# Mutational analysis of a minibinder against a putative HTH-type transcriptional regulator

The target was a putative HTH-type transcriptional regulator from Sphingobium sp. TKS.

Target sequence: MATASRKISRRMGRPRNKDVDRRILTAAIELFVRAGWQDFVIEEVARRARVGKASIYLRWSDREALLRDALLAFFTPWPVVPTGSFREELQALVRAVLSELSADIGWSISRVQSDPDIPAGIAQLCRGLIAERVAVVERLVESAKQRGEIPADAPTRLIMETVTGAALGHAGLARYSEPAPHGRDDPDDFARTLVDFLYPAFCRSSG

Starting binder sequence: MTEEERYERNVQELLERAEEAARTGDFESLRRAVYEAMRKGEIRPRDGFSLLYLARYLRAAYEARR

Backbone model:
């Protein structure tokens, strides 16, 4: 039986039910990825989220504000927990990249980067989100140097680009490759194999 | 033809366009075709964006062989 939680206040300026907000943000990001900025309209978000337009306008003044919050909600740093083992951290990073790109909404930054009509404020937001992810990965590499797992002069940016680039390449290409590449349907195996392949190169001094 | 077979045909047609874009450098034509297919529900966004990524990768490989 529903009780006091059946409905929360929808007055302007008051907190709203987080589950409803999440449903709206999910519908927003799904619509944006599918249809792009020109077709990103509040009425369609409301329809997909199964809410009235008034519910959306109570929280977001316009569609740019809505898309901004949708991007912020879904593009956080990859969930790579430091473990003290750089090999394990790299495997977790590869798995996180592949997991994200297995879903349609995982490509929303790609939509922003390639949509010619994107508002400047959204493009700037996405540059910031990307920079935050880059900083997290660079810290993982620098911590591995500090632990002595790789040489202090190892090229941090190249290591990051190599690992993440290979994961992105696998996510984008594996379906279309002949013969089927190693680990196409097993992201854990791909992550392990990739890191095992690359790791000796990361341990070499200066190059 | 099953829904899966129709889907795979849709992907194959765009893959051929991705290969052409890689040879010519005309990624705008490919982007428009992929976006239209996504809007119509003919392909899922993850596959559409993967094809756009593939085309860029193929372009880089083509240029490296020159």
């Amino acid at each position: 039986m529903a009780t006091a939680s059946r409905k929360i206040s929808r007055r302007m300026g008051r907190p709203r039910n987080k589950d409803v907000d999440r449903r709206i943000l999910t519908a927003a990001i799904e619509l944006f990825v599918r249809a792009g900025w020109q077709d990103f309209v509040i009425e369609e978000v409301a329809r997909r989220a199964r809410v009235g337009k008034a519910s959306i306008y109570l929280r977001w003044s316009d569609r740019e504000a809505l898309l901004r919050d949708a991007l912020l909600a879904f593009f956080t740093p990859w969930p790579v927990v430091p473990t003290g083992s750089f090999r394990e951290e790299l495997q977790a990073l590869v798995r996180a990249v592949l997991s994200e790109l297995s879903a349609d909404i995982g490509w929303s930054i790609s939509r922003v980067q390639s949509d010619p009509d994107i508002p400047a404020g959204i493009a700037q937001l996405c540059r910031g989100l990307i920079a935050e992810r880059v900083a997290v990965v660079e810290r993982l590499v620098e911590s591995a140097k500090q632990r002595g797992e790789i040489p202090a002069d190892a090229p941090t940016r190249l290591i990051m680009e190599t690992v993440t680039g290979a994961a992105l390449g696998h996510a984008g290409l594996a379906r279309y490759s002949e013969p089927a590449p190693h680990g196409r349907d097993d992201p854990d195996d791909f992550a392990r194999t990739l890191v095992d392949f690359l790791y000796p190169a990361f341990c070499r001094s200066s190059g | 033809m099953t829904e899966e077979e129709r889907y795979e045909r849709n992907v194959q047609e765009l893959l051929e366009r991705a290969e052409e874009a890689a040879r010519t450098g005309d990624f705008e034509s490919l982007r428009r075709a992929v976006y239209e297919a996504m809007r119509k529900g003919e392909i899922r966004p993850r596959d559409g964006f993967s094809l756009l990524y593939l085309a860029r990768y193929l372009r880089a490989a083509y240029e490296a062989r020159r």

All structures and binding effects described here were predicted by computation, and none was measured.

## Position 49 and the second helix

The F49W mutant underperformed the starting design in silico. Phe49, on the binder's third helix, had rested against target Trp107, Ser110 and Arg111. Tryptophan kept these partners and added Ser114, but binder Arg31 lost contact with target Pro116, suggesting that the larger ring disturbed the neighboring fit.

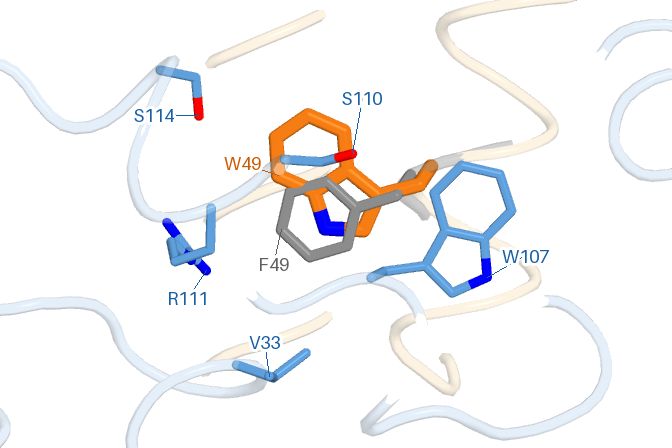
F49W beside target Trp107, Ser110, Arg111 and Ser114, with the old side chain in gray, the new one in orange and target residues in blue. These views use one predicted model apiece and draw its polar contacts as dashes; the discussion ignores those that don't recur across predictions.

R39E reduced predicted binding. Arg39, on the binder's second helix, had only grazed target Arg34, Ala35 and Asp39. The mutant could not be placed reliably, although repulsion between glutamate and the target's aspartate was a plausible cause.

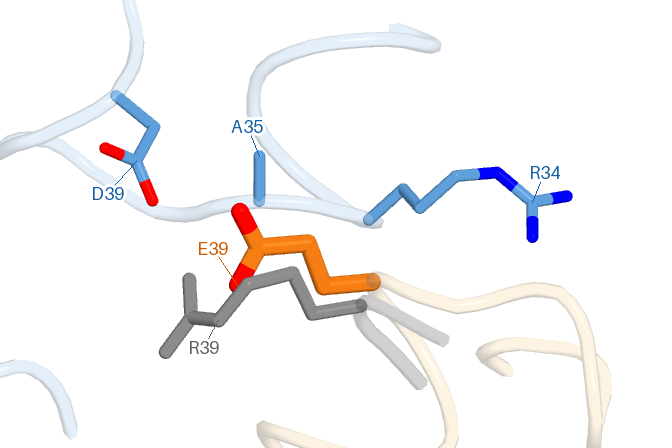
R39E near target Arg34, Ala35 and Asp39.

F49N gave a poorer predicted binder. Asparagine hydrogen-bonded to the backbone of target Val33 and still met Trp107 and Arg111, but not Ser110. Elsewhere, amid a few gained contacts, binder Leu51 left target Tyr176, and binder Arg44 approached the like-charged target Arg175. A small amide apparently could not substitute for an aromatic ring.

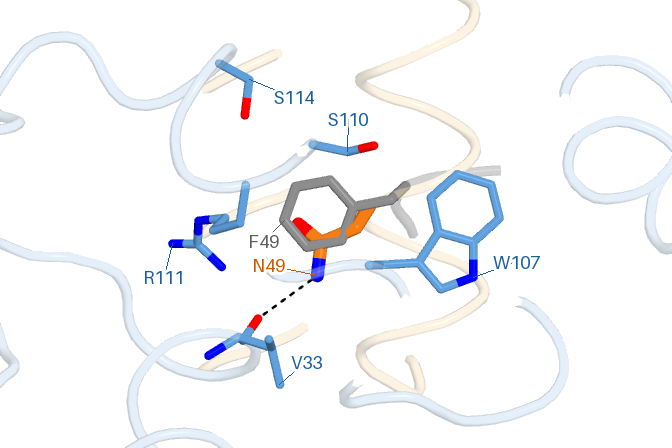
F49N with target Val33, Trp107, Ser110 and Arg111.

R31L was disfavored by the calculation. Arg31, on the binder's second helix, had lain against target Pro116, whereas leucine found no lasting partner, perhaps for lack of reach. New contacts from binder Arg39 to target Ala35 and from binder Ser50 to target Tyr176 did not compensate.

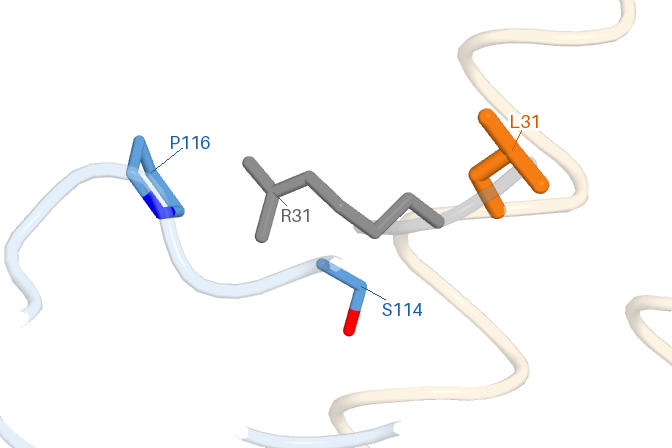
R31L near target Ser114 and Pro116.

With M38W, predicted affinity was much lower. Met38, also on the binder's second helix, had sat at the edge of target Val33, Arg34 and Arg111. No dependable complex emerged for the mutant, so crowding by the bulky indole remained a conjecture.

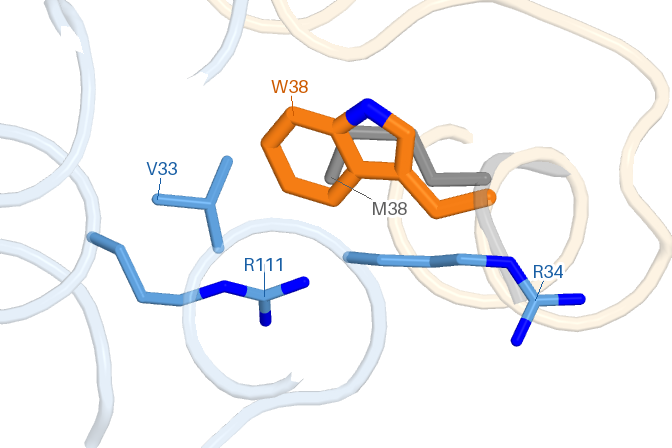
M38W laid onto the parent's pose, beside target Val33, Arg34 and Arg111.

M38F also underperformed in silico, though less severely. Phenylalanine leaned on target Arg34, which methionine had only brushed. The added contact did not explain the loss, but the two mutants together suggested that this space suited a flexible chain better than a rigid ring.

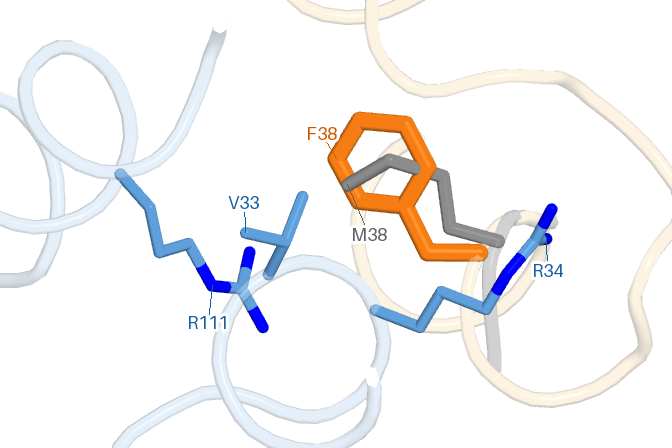
M38F beside target Val33, Arg34 and Arg111.

## Along the third helix

L51F produced a far poorer predicted binder. Binder Leu51 had nestled against target Tyr176, and the mutant had no trustworthy binding position. Since both side chains are hydrophobic, the difficulty probably lay in size or shape.

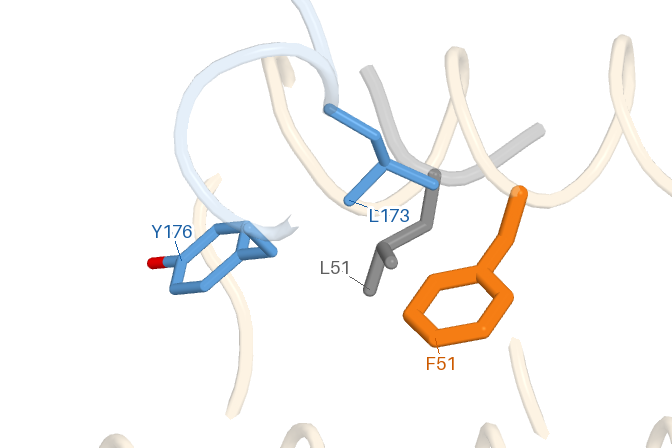
L51F near target Leu173 and Tyr176.

D47Y lowered predicted affinity. Binder Asp47 had formed a salt bridge with target Arg175, while tyrosine lay against target Leu173 in a shifted pose. Several contacts were exchanged: binder Arg46 gained a salt bridge to target Asp104, for example, and binder Tyr35 moved from target Arg111 to Pro116. The lost charge pair at position 47 may have helped hold the original orientation.

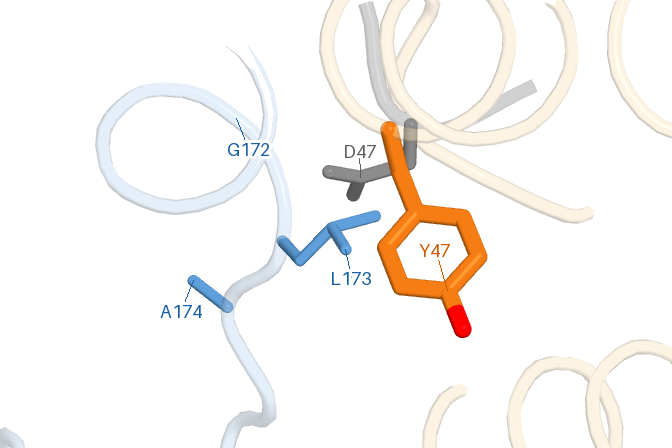
D47Y near target Gly172, Leu173 and Ala174, with the parent laid onto the new pose.

P45N was strongly disfavored by the calculation. Pro45, at the start of the binder's third helix, had fitted against target Val33, Arg34 and Asp104. The mutant's placement was uncertain, but proline's compact ring may have both filled this site and stiffened the backbone, as asparagine could not.

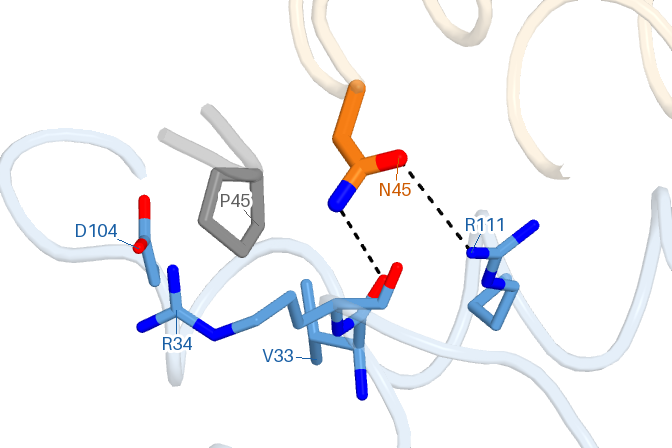
P45N among target Val33, Arg34, Asp104 and Arg111.

Y53T left predicted binding essentially unchanged. Binder Tyr53 had covered target Leu168 and Gly169, whereas threonine made no persistent contact. Binder Ser50 gained a hydrogen bond to the backbone of target Gly172, while binder Arg46 lost one to target Asp104 and binder Leu54 left target Leu173. The ring thus appeared dispensable, but the starting design remained the parent.

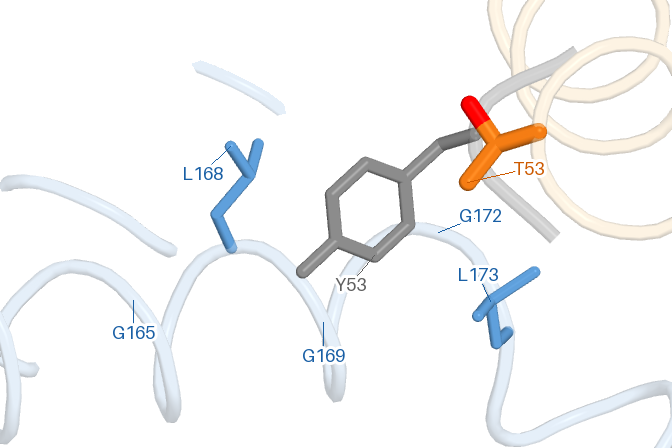
Y53T facing target Leu168, Gly169, Gly172 and Leu173.

## Charged positions on the second and third helices

The R39K mutant outperformed the parent in silico. Where arginine had made only glancing contacts, lysine formed a salt bridge with target Asp39. Taken with R39E, this suggested that the site needed a positive charge and that lysine positioned it better. R39K was carried forward as the new parent.

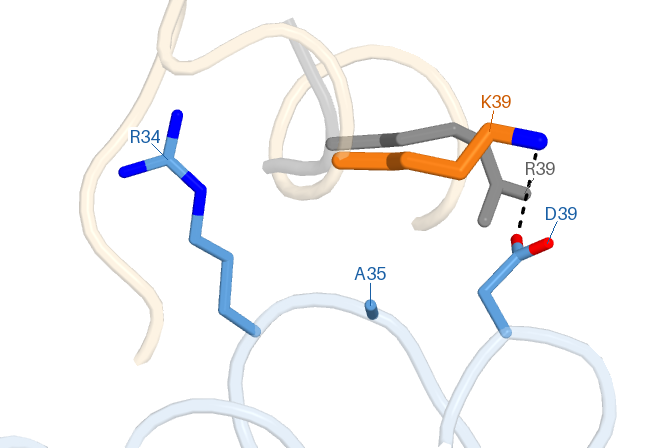
R39K with target Arg34, Ala35 and Asp39.

D47S reduced predicted binding. In this parent, binder Asp47 both lay against target Arg175 and formed a salt bridge with it, while its backbone hydrogen-bonded to target Tyr176. Serine retained only the backbone bond. That both a small and a large neutral replacement fell short pointed to the negative charge as the useful feature.

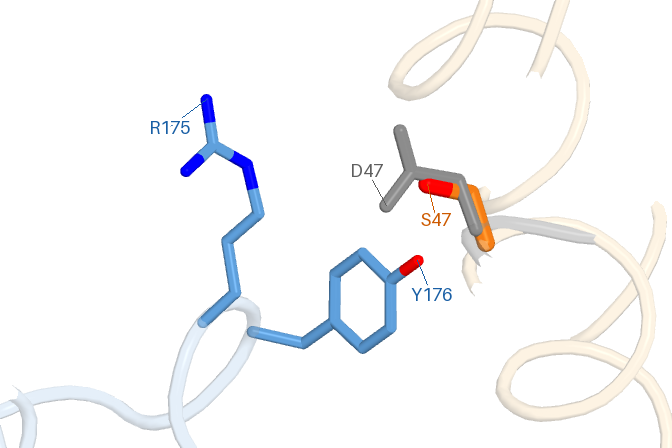
D47S beside target Arg175 and Tyr176.

For R31V, predicted affinity was lower than the parent's. Binder Arg31 now only skimmed target Ser114 and Pro116, and the short, branched valine held no contact at all, although binder Ser50 gained one with target Tyr176. Valine's modest helix propensity may have added to the cost.

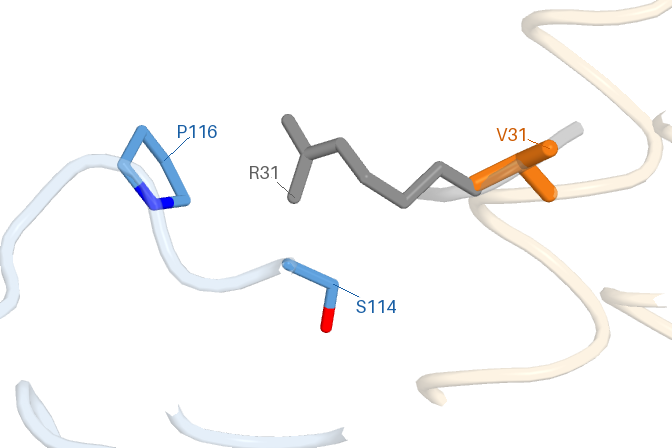
R31V near target Ser114 and Pro116.

R31M was a poorer predicted binder as well. Methionine, though long and helix-compatible, did not engage the target steadily, and binder Leu54 lost its contact with target Tyr176. All three replacements had removed a positive charge, which might have mattered near target Asp115, but arginine's sparse contacts did not establish this.

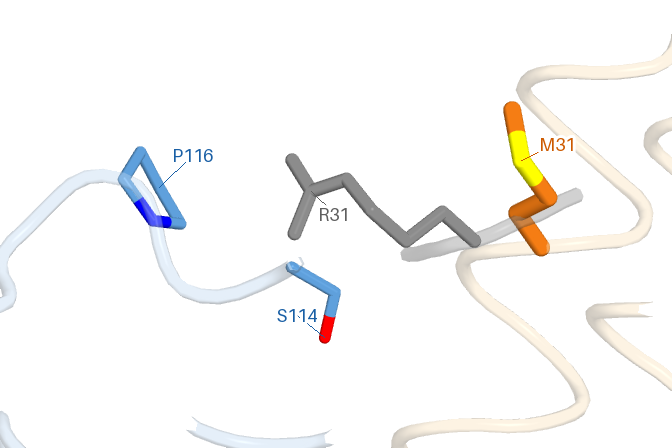
R31M near target Ser114 and Pro116.

## The aromatic positions around target Arg111

F49Y improved predicted binding. Like phenylalanine, tyrosine lay against target Trp107 and Arg111. It exchanged contact with Ser110 for Val33, and hydrogen-bonded to both Arg111 and the Val33 backbone. Binder Lys39 also gained a backbone hydrogen bond to target Arg34, and binder Ser50 touched target Trp107 and hydrogen-bonded to Tyr176. Tyrosine seemed to combine the polar bond seen with asparagine and a ring less bulky than tryptophan's. The parent became R39K/F49Y.

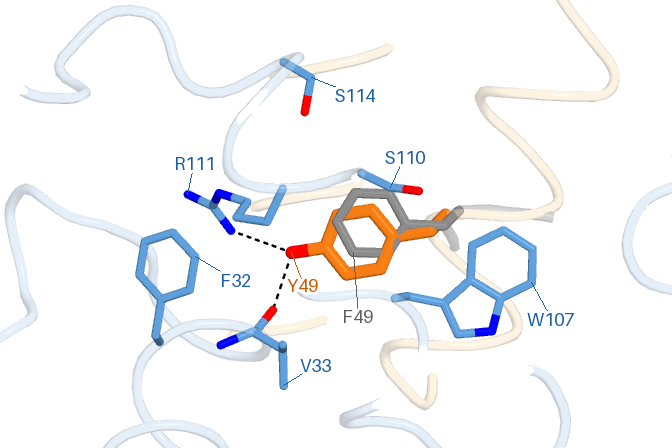
F49Y among target Val33, Trp107, Ser110 and Arg111.

Y35F was favored by the calculation. Tyr35, on the binder's second helix, had rested on target Arg111 and hydrogen-bonded to Ser114 and to the backbone of Ser114 and Asp115. Phenylalanine gave up those bonds and made close contact with all three residues. The hydroxyl's bonds may not have repaid the cost of removing it from water, or the plain ring may have settled more snugly. Y35F joined the two earlier mutations in the parent.

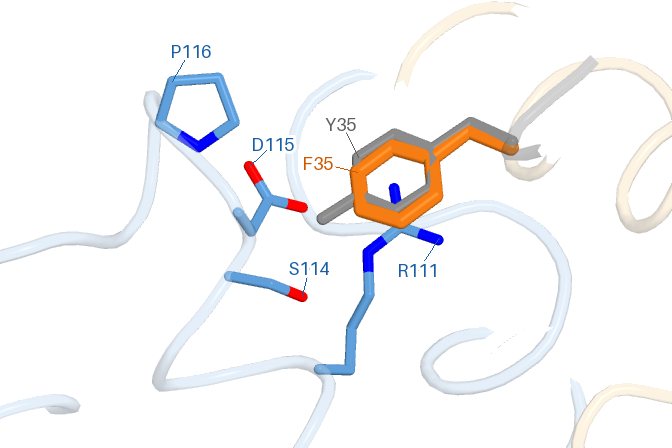
Y35F beside target Arg111, Ser114, Asp115 and Pro116.

## The connecting loop and the first helix

I43K sharply reduced predicted binding. Ile43, in the loop between the binder's second and third helices, had made only marginal contact with target Arg34, and the mutant's pose was unreliable. So slight a contact did not account for the loss. Isoleucine may have supported the loop from within, or lysine may have been repelled by the target's arginine.

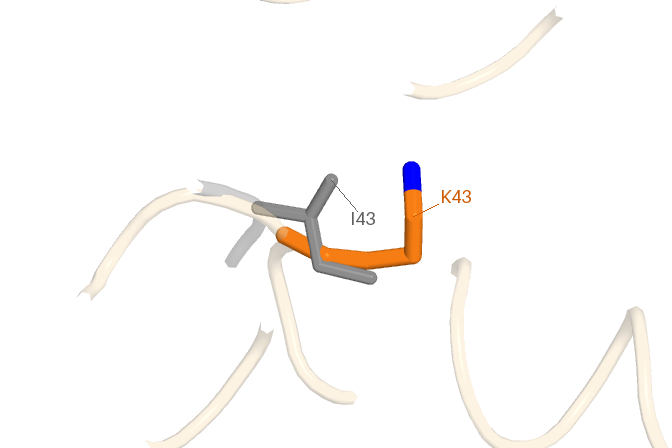
I43K, with no target residue close enough to be drawn.

The L15E mutant underperformed the parent in silico. Leu15, on the binder's first helix, had only lightly touched target Tyr176. Glutamate pressed against that ring, but binder Asp47 and Ser50 lost their hydrogen bonds to it, and Ser50 also left target Trp107. A charge in this position appeared to unsettle the adjacent interactions.

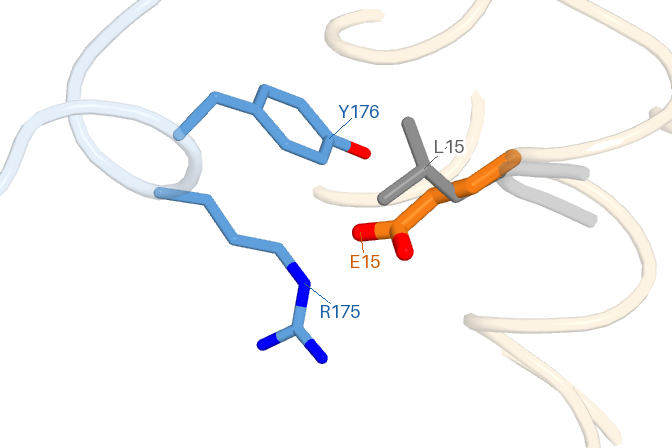
L15E beside target Arg175 and Tyr176.

## Requirements of the binding surface

The best design was Y35F/R39K/F49Y, a far better predicted binder than the starting design, with a confidently modelled interface.

Final binder sequence: MTEEERYERNVQELLERAEEAARTGDFESLRRAVFEAMKKGEIRPRDGYSLLYLARYLRAAYEARR

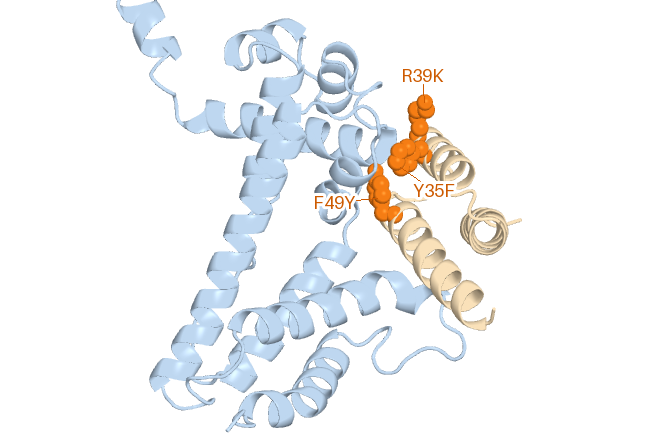
The final complex, with the target in pale blue, the binder in pale orange and the side chains changed by Y35F/R39K/F49Y as orange spheres.

The predictions favored an interface carried by the binder's third helix and supported by its second. At binder position 49 they favored tyrosine, which met target Val33, Trp107, Ser110 and Arg111 while supplying hydrogen bonds. At binder position 35 they preferred phenylalanine, against target Arg111, Ser114 and Asp115. They also favored complementary charges, with binder Lys39 facing target Asp39 and binder Asp47 facing target Arg175. Binder Glu8 paired with that arginine too, but was never varied.

The calculation further supported keeping binder Pro45 against target Val33, Arg34 and Asp104, binder Leu51 against target Tyr176, and arginine at binder position 31. Binder Arg46, Ser50, Leu54 and Tyr57 made additional, untested contacts, whereas binder position 53 tolerated threonine.

Among binder mutations, the predictions disfavored aromatic rings at positions 38 and 51, tryptophan or asparagine at 49, neutral residues at 47 and an acid at 39. They also disfavored the charges introduced in place of Leu15 and Ile43, showing that a residue with little direct target contact could still matter to predicted binding.